The target was an ABM domain-containing protein from Streptomycetaceae, and the sequence used may represent just one domain of it.

Target sequence: MFARLSTYQGSPVPSEGDLGAHSEEIVRQVQDAPGFRGVYYLVDRATGEAKSLTLWEDEQSMRDSEELAHRIREETARREGQQVVTVEHFEVGFSHLGP

The site combined a helical stretch, rich in glutamate and arginine, with neighbouring strands that offered backbone hydrogen bonds and aromatic side chains. The binder was a nanobody, numbered here sequentially along its chain.

Starting design: EVQLVESGGGVVQPGGSLRLSCAASGFTDTSKAMYWYRQAAGIERELIASISSGGSAWYVDSVKGRFTISRDNSENTMYLQMNSLRAEDTGLYYCAKLDRIRPPSPYSSYAEELVWGQGTLVTVSS

Computed backbone of the complex, before any changes:
Amino acid sequence: MFARLSTYQGSPVPSEGDLGAHSEEIVRQVQDAPGFRGVYYLVDRATGEAKSLTLWEDEQSMRDSEELAHRIREETARREGQQVVTVEHFEVGFSHLGP
Amino acid sequence: EVQLVESGGGVVQPGGSLRLSCAASGFTDTSKAMYWYRQAAGIERELIASISSGGSAWYVDSVKGRFTISRDNSENTMYLQMNSLRAEDTGLYYCAKLDRIRPPSPYSSYAEELVWGQGTLVTVSS
């Protein structure tokens, strides 16, 4: 399993606004991409730093999603008043989610 | 050394046309998508068009139907045909392409960085 980690920085994350609606929009945009396995959107409301972690079945599916991921990052940054800082790629060494 | 060089900008009247070019060199992976951005004075850069290595294009709504992105993979060159230009299209036009940064790693981890050209100025003025 492979991961793309995108880091955003800019204005503080608004104190209001449903992060669930933001999450649903990200999922809607990426859910049909071949090999997509999941997404986490991580926020620090005090600093305005945000991270999107997308999970992919294999390296090829992660690579094939490059153009889509780029457009989603641009749209997310514009919507939230942020800038993309880094985009990093990893193999997932271990994963476990509790019940 | 990776490089992107834009050309084709200039001064044109409203309703006119321009064709921008972006020549890419030094990239080891020619299969990456390429992008056009626009920056008007006092505004952050805006992604306006993208093209996949296979030729699939995307456009922001404000340019759809007026701009056409294309690429020539044999020349590593991307183009933007701009028709029906408006005053609000005035700005600095950048091409961009993702490049893979290969940090030392036993696990194949890597970062991507967006490589930018120097920009070409488009002025739409009556």

All structures and binding effects below, however plausible, were computed and never measured. Each candidate carried one replacement and was compared with the working design, the best variant up to that point.

The first candidate, p.Ser109Leu, changed a CDR3 serine that lay against target Phe90. It scored far above the start and became the working design. Leucine touched target Phe2, His89, Phe90 and Glu91, and its backbone hydrogen-bonded to that of His89. Neighbouring loop residues gained contacts too, suggesting that the larger aliphatic side chain helped seat CDR3 along the strand.

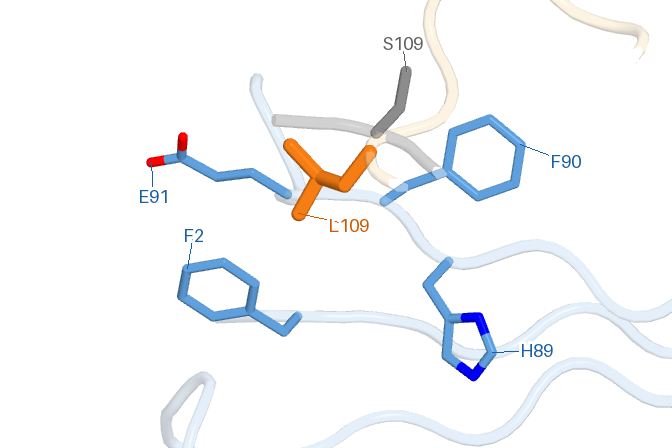
The p.Ser109Leu site, with the old side chain gray, the new one orange, and target Phe2, His89, Phe90 and Glu91 blue. Dashes in these pictures mark polar contacts in a single prediction; the text follows the consensus of the predictions, so the two can differ.

In p.Leu98Tyr, the CDR3 leucine being replaced rested on target Glu66. The modelled interface improved, and tyrosine was carried forward. It lay against target His70 and hydrogen-bonded to His70 and Arg73. A ring tipped with a hydroxyl probably suited this polar helix better than a pure hydrocarbon did.

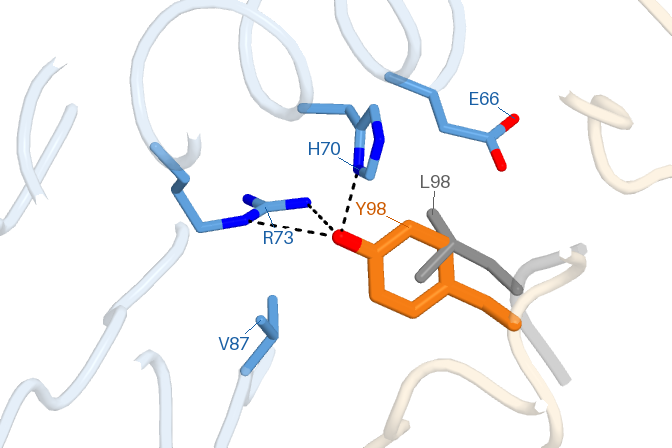
The p.Leu98Tyr site with target Glu66, His70, Arg73 and Val87.

Next came p.Tyr110Arg in CDR3, where tyrosine contacted target Arg63 and His89 and made backbone hydrogen bonds with the latter. This was predicted to be damaging, so tyrosine stayed. Arginine formed a salt bridge with target Glu59 but also approached Arg63, and repulsion between the positive charges may have outweighed the new pairing.

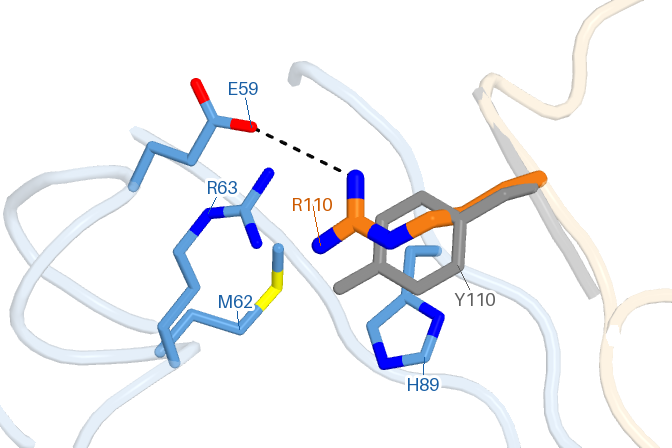
The p.Tyr110Arg site with target Glu59, Met62, Arg63 and His89.

The replacement p.Ala33Glu altered a CDR1 alanine that touched target Glu67 and made a backbone hydrogen bond to Glu66. The candidate scored far below the working design. The new glutamate pressed against both target glutamates without that bond, probably crowding negative charges together.

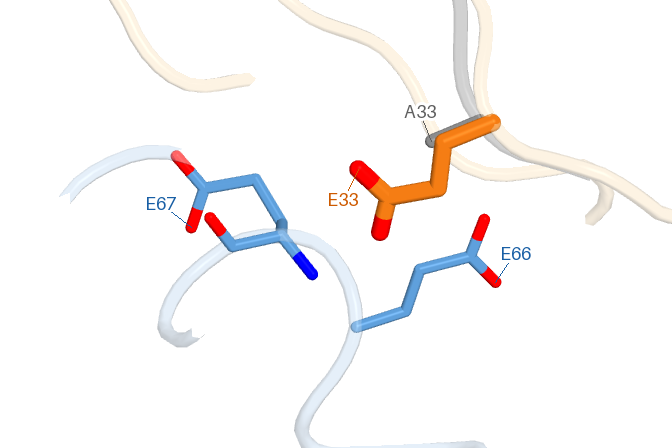
The p.Ala33Glu site beside target Glu66 and Glu67.

One position earlier, p.Lys32Ile exchanged a lysine that leaned on target Glu66 and formed a salt bridge with it. The change was predicted to diminish binding. Isoleucine found no stable contact, and binder Ala33 lost its backbone bond to the same glutamate. In this background, lysine apparently helped hold CDR1 against the helix.

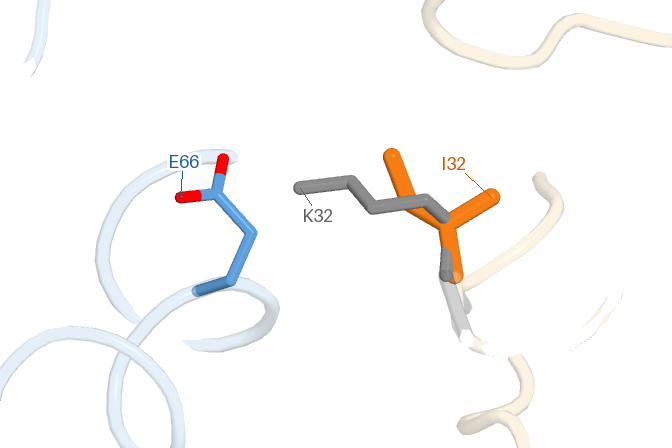
The p.Lys32Ile site with target Glu66.

Also in CDR1, p.Tyr35Arg replaced a ring lying across target Glu67 and His70. The modelled interface deteriorated sharply. Arginine made a salt bridge with target Glu67 and a hydrogen bond to His70, but binder Ala33 and Tyr37 each lost a hydrogen bond to the helix. The new polar contacts seemingly could not compensate for the ring's fit and the disturbance around it.

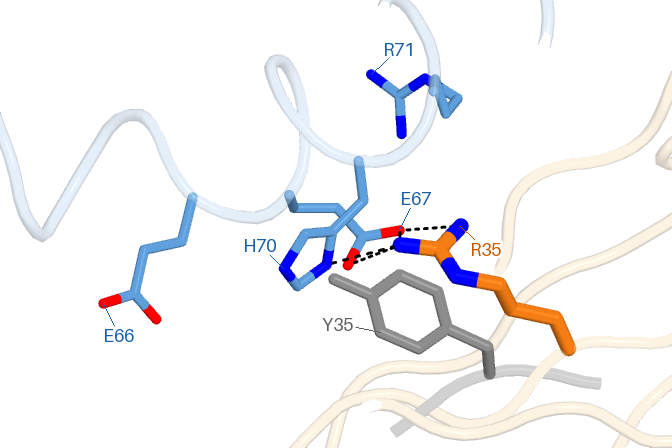
The p.Tyr35Arg site with target Glu66, Glu67, His70 and Arg71.

The candidate p.Pro104Asn changed a CDR3 proline in contact with target Glu88. It scored about level with the working design and was not adopted. Asparagine kept the contact and added a backbone hydrogen bond, while binder Ser105 lost a hydrogen bond to that glutamate, perhaps an even trade.

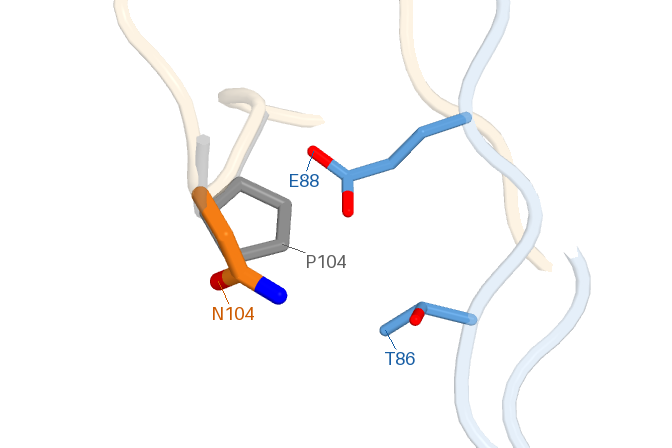
The p.Pro104Asn site with target Thr86 and Glu88.

With p.Leu109His, the replacement fell on the leucine spanning target Phe2, His89, Phe90 and Glu91. The result was inferior by the score. Histidine preserved the backbone pairing with target His89, but its packing shrank to Phe90 alone. A rigid, polar ring probably fitted this patch less well than an aliphatic chain.

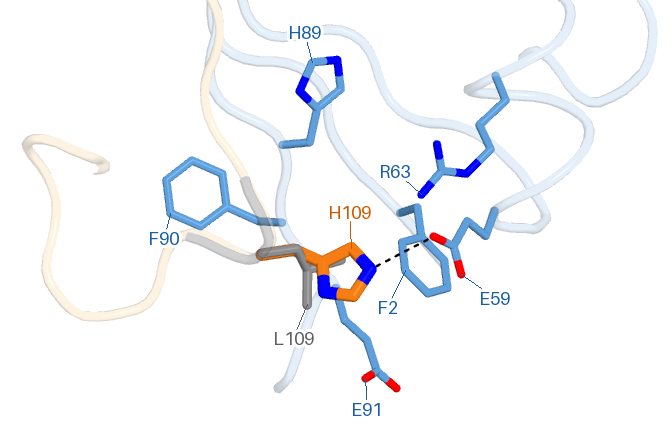
The p.Leu109His site with target residues including Phe2, His89, Phe90 and Glu91.

In p.Glu112Ile, the original CDR3 glutamate touched target Val87 and His89 and paired with the Val87 backbone. The replacement was predicted to boost binding and entered the working design. Isoleucine retained those contacts and reached target Glu66, while binder Ser50 and Ser52 settled against target Glu67. Exchanging an acid for a hydrophobic group near the helix glutamates likely helped, even though binder Lys32 lost its salt bridge and Ala33 its backbone bond.

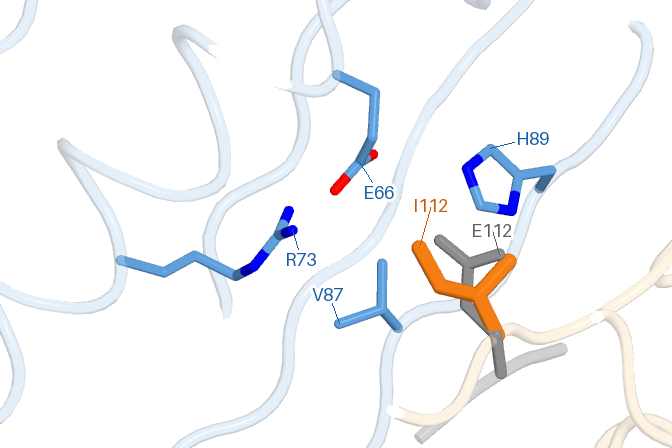
The p.Glu112Ile site with target Glu66, Arg73, Val87 and His89.

The binder proline resting on target Glu88 was changed again in p.Pro104His. This was predicted to be tolerated without benefit, and proline remained. Histidine only grazed target Thr86 and Glu88, implying that close packing here contributed little.

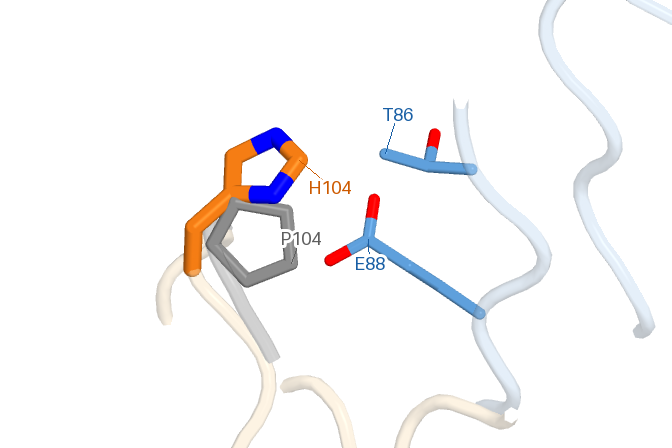
The p.Pro104His site with target Thr86 and Glu88.

Further along CDR3, p.Ser108Arg replaced a serine that touched target Glu88 and Phe90 and hydrogen-bonded to the His89 backbone. It scored below the working design. Arginine gained a salt bridge with target Glu88 but lost the bond to His89, and binder Pro104 and Ser105 lost their hold on that glutamate. The long side chain probably disrupted a network that serine fitted neatly.

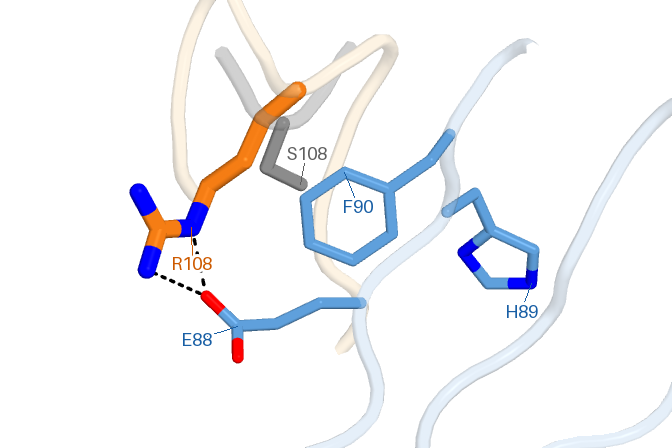
The p.Ser108Arg site with target Glu88, His89 and Phe90.

The candidate p.Leu109Lys returned to the leucine covering target Phe2, His89, Phe90 and Glu91. Predicted binding hardly changed, and leucine was kept. Lysine still reached target Phe2, Phe90 and Glu91 and maintained the backbone pairing. Its flexible hydrocarbon stem could presumably stand in for leucine in a way that serine and histidine could not.

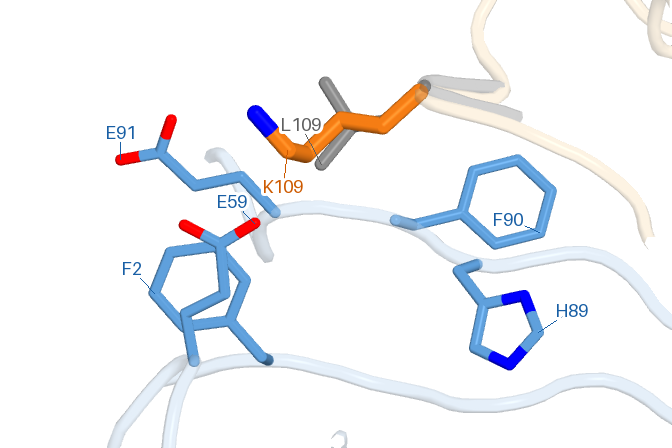
The p.Leu109Lys site with target Phe2, Glu59, His89, Phe90 and Glu91.

In p.Ser105Ala, the CDR3 serine had made both side-chain and backbone hydrogen bonds to target Glu88. The modelled interface deteriorated. Alanine kept the backbone bond and touched target Phe90, but the missing hydroxyl bond was probably worth more than this added packing.

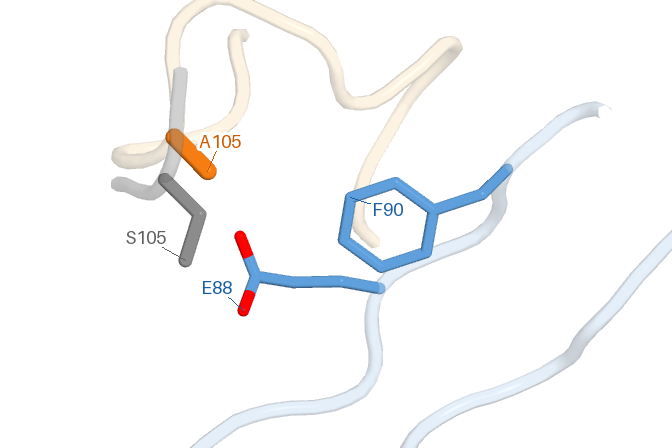
The p.Ser105Ala site with target Glu88 and Phe90.

Back in CDR1, p.Thr30Asn changed a threonine that merely brushed target Arg63. The candidate was neither superior nor inferior by the score and was set aside. Asparagine made equally little contact, as might be expected at the rim of an interface.

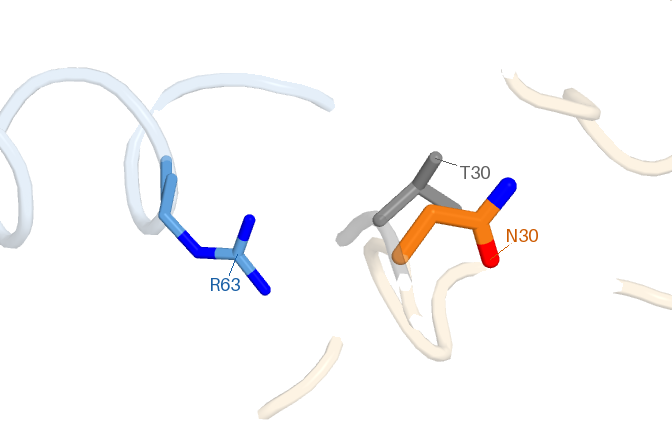
The p.Thr30Asn site with target Arg63.

The replacement p.Tyr35Thr shortened the binder side chain that covered target Glu67 and His70. It was predicted to diminish binding. Threonine touched only His70, and binder Ser50 and Ser52 also lost contact with target Glu67. The tyrosine ring may therefore have supported the adjacent CDR2 contacts as well as its own.

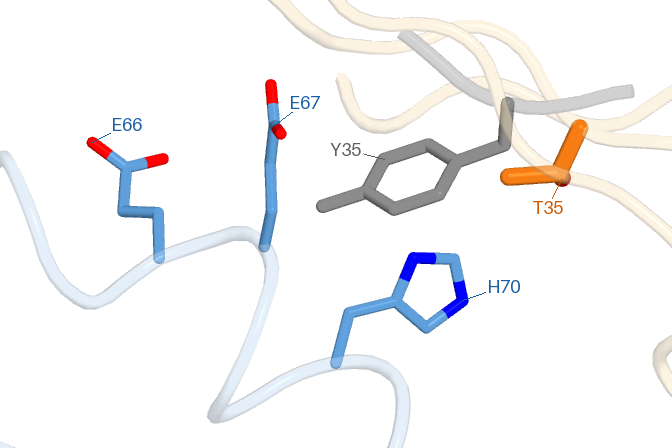
The p.Tyr35Thr site with target Glu66, Glu67 and His70.

With p.Ala33Asn, the binder alanine lying on target Glu67 gave way to a neutral amide. The change was predicted to be tolerated, with no gain, so alanine stayed. Asparagine held the same contact. This suggested that glutamate had suffered here more from charge than from size, although the working design had changed in between.

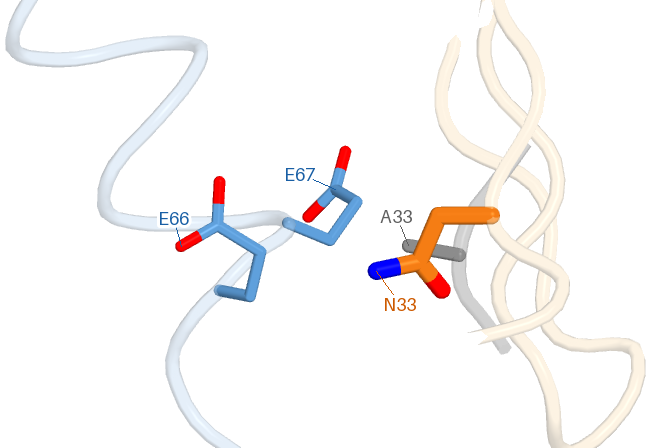
The p.Ala33Asn site with target Glu66 and Glu67.

In p.Tyr35Asn, an amide took the place of the ring on target Glu67 and His70. This candidate was markedly inferior by the score. Like threonine, asparagine retained only His70, and the CDR2 serines lost their grip on target Glu67. Losing the ring was the likely common cause, though the contacts did not explain why asparagine fared worse.

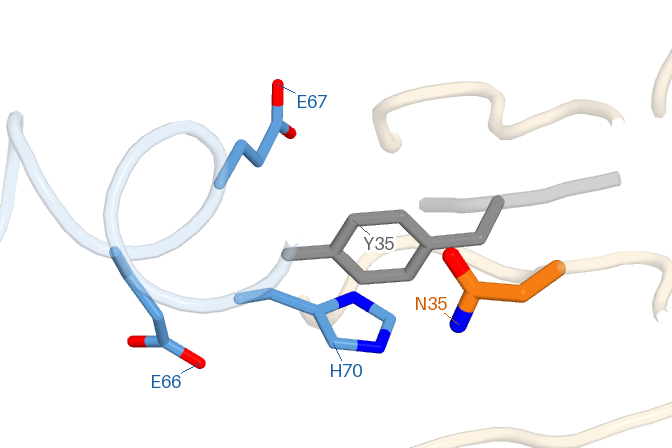
The p.Tyr35Asn site with target Glu66, Glu67 and His70.

The candidate p.Trp58Pro replaced a CDR2 tryptophan lying against target Arg71. It scored about the same as the working design and was not carried forward. Proline scarcely reached that arginine, so the tryptophan contact, despite its bulk, appeared dispensable.

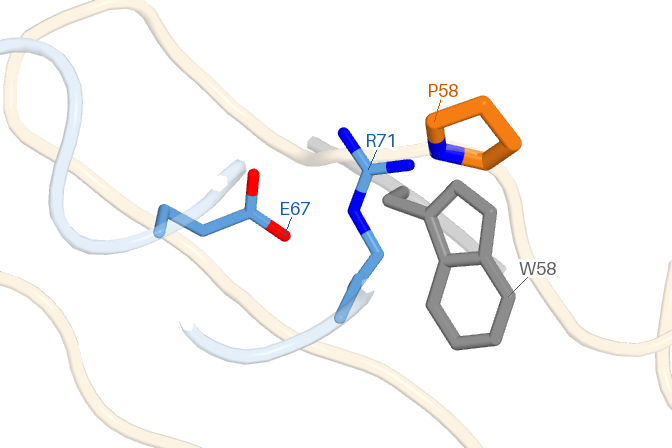
The p.Trp58Pro site with target Glu67 and Arg71.

The best design overall combined p.Ser109Leu, p.Leu98Tyr and p.Glu112Ile, all in CDR3. It scored far above the start, and its interface was predicted with confidence.

Final design: EVQLVESGGGVVQPGGSLRLSCAASGFTDTSKAMYWYRQAAGIERELIASISSGGSAWYVDSVKGRFTISRDNSENTMYLQMNSLRAEDTGLYYCAKYDRIRPPSPYSLYAIELVWGQGTLVTVSS

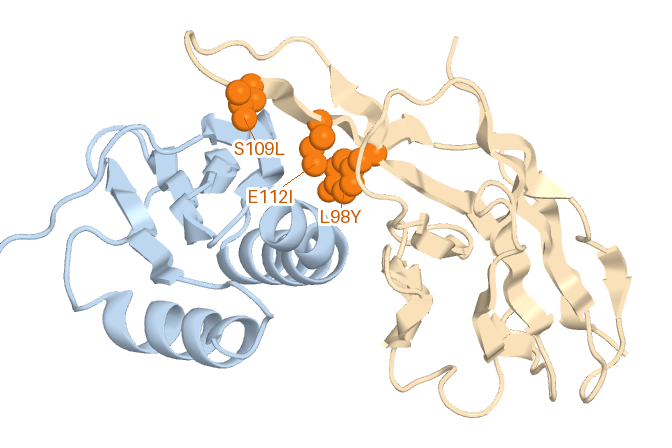
The final complex, with the target pale blue, the binder pale orange, and side chains that differ from the start as orange spheres.

Taken together, the predictions favored a binder whose CDR3 paired with the backbone of target Val87 and His89 while its side chains covered both strand and helix. Binder position 109 called for an aliphatic chain able to reach target Phe2 and Glu91, with leucine and lysine about equal. Isoleucine was preferred to glutamate at 112, and small hydrogen-bonding serines suited 105 and 108. Against the helix around target His70, the models favored tyrosine at binder positions 35 and 98, along with an uncharged residue at 33. Lysine was preferred to isoleucine at 32, at least while its salt bridge existed, whereas positions 30, 58 and 104 accepted the replacements tried.

The predictions argued against an acid facing the helix glutamates, loss of the ring at binder position 35, and histidine at 109. They also disfavored arginine at 35, 108 and 110, where each candidate gained a salt bridge yet lost surrounding contacts and scored lower.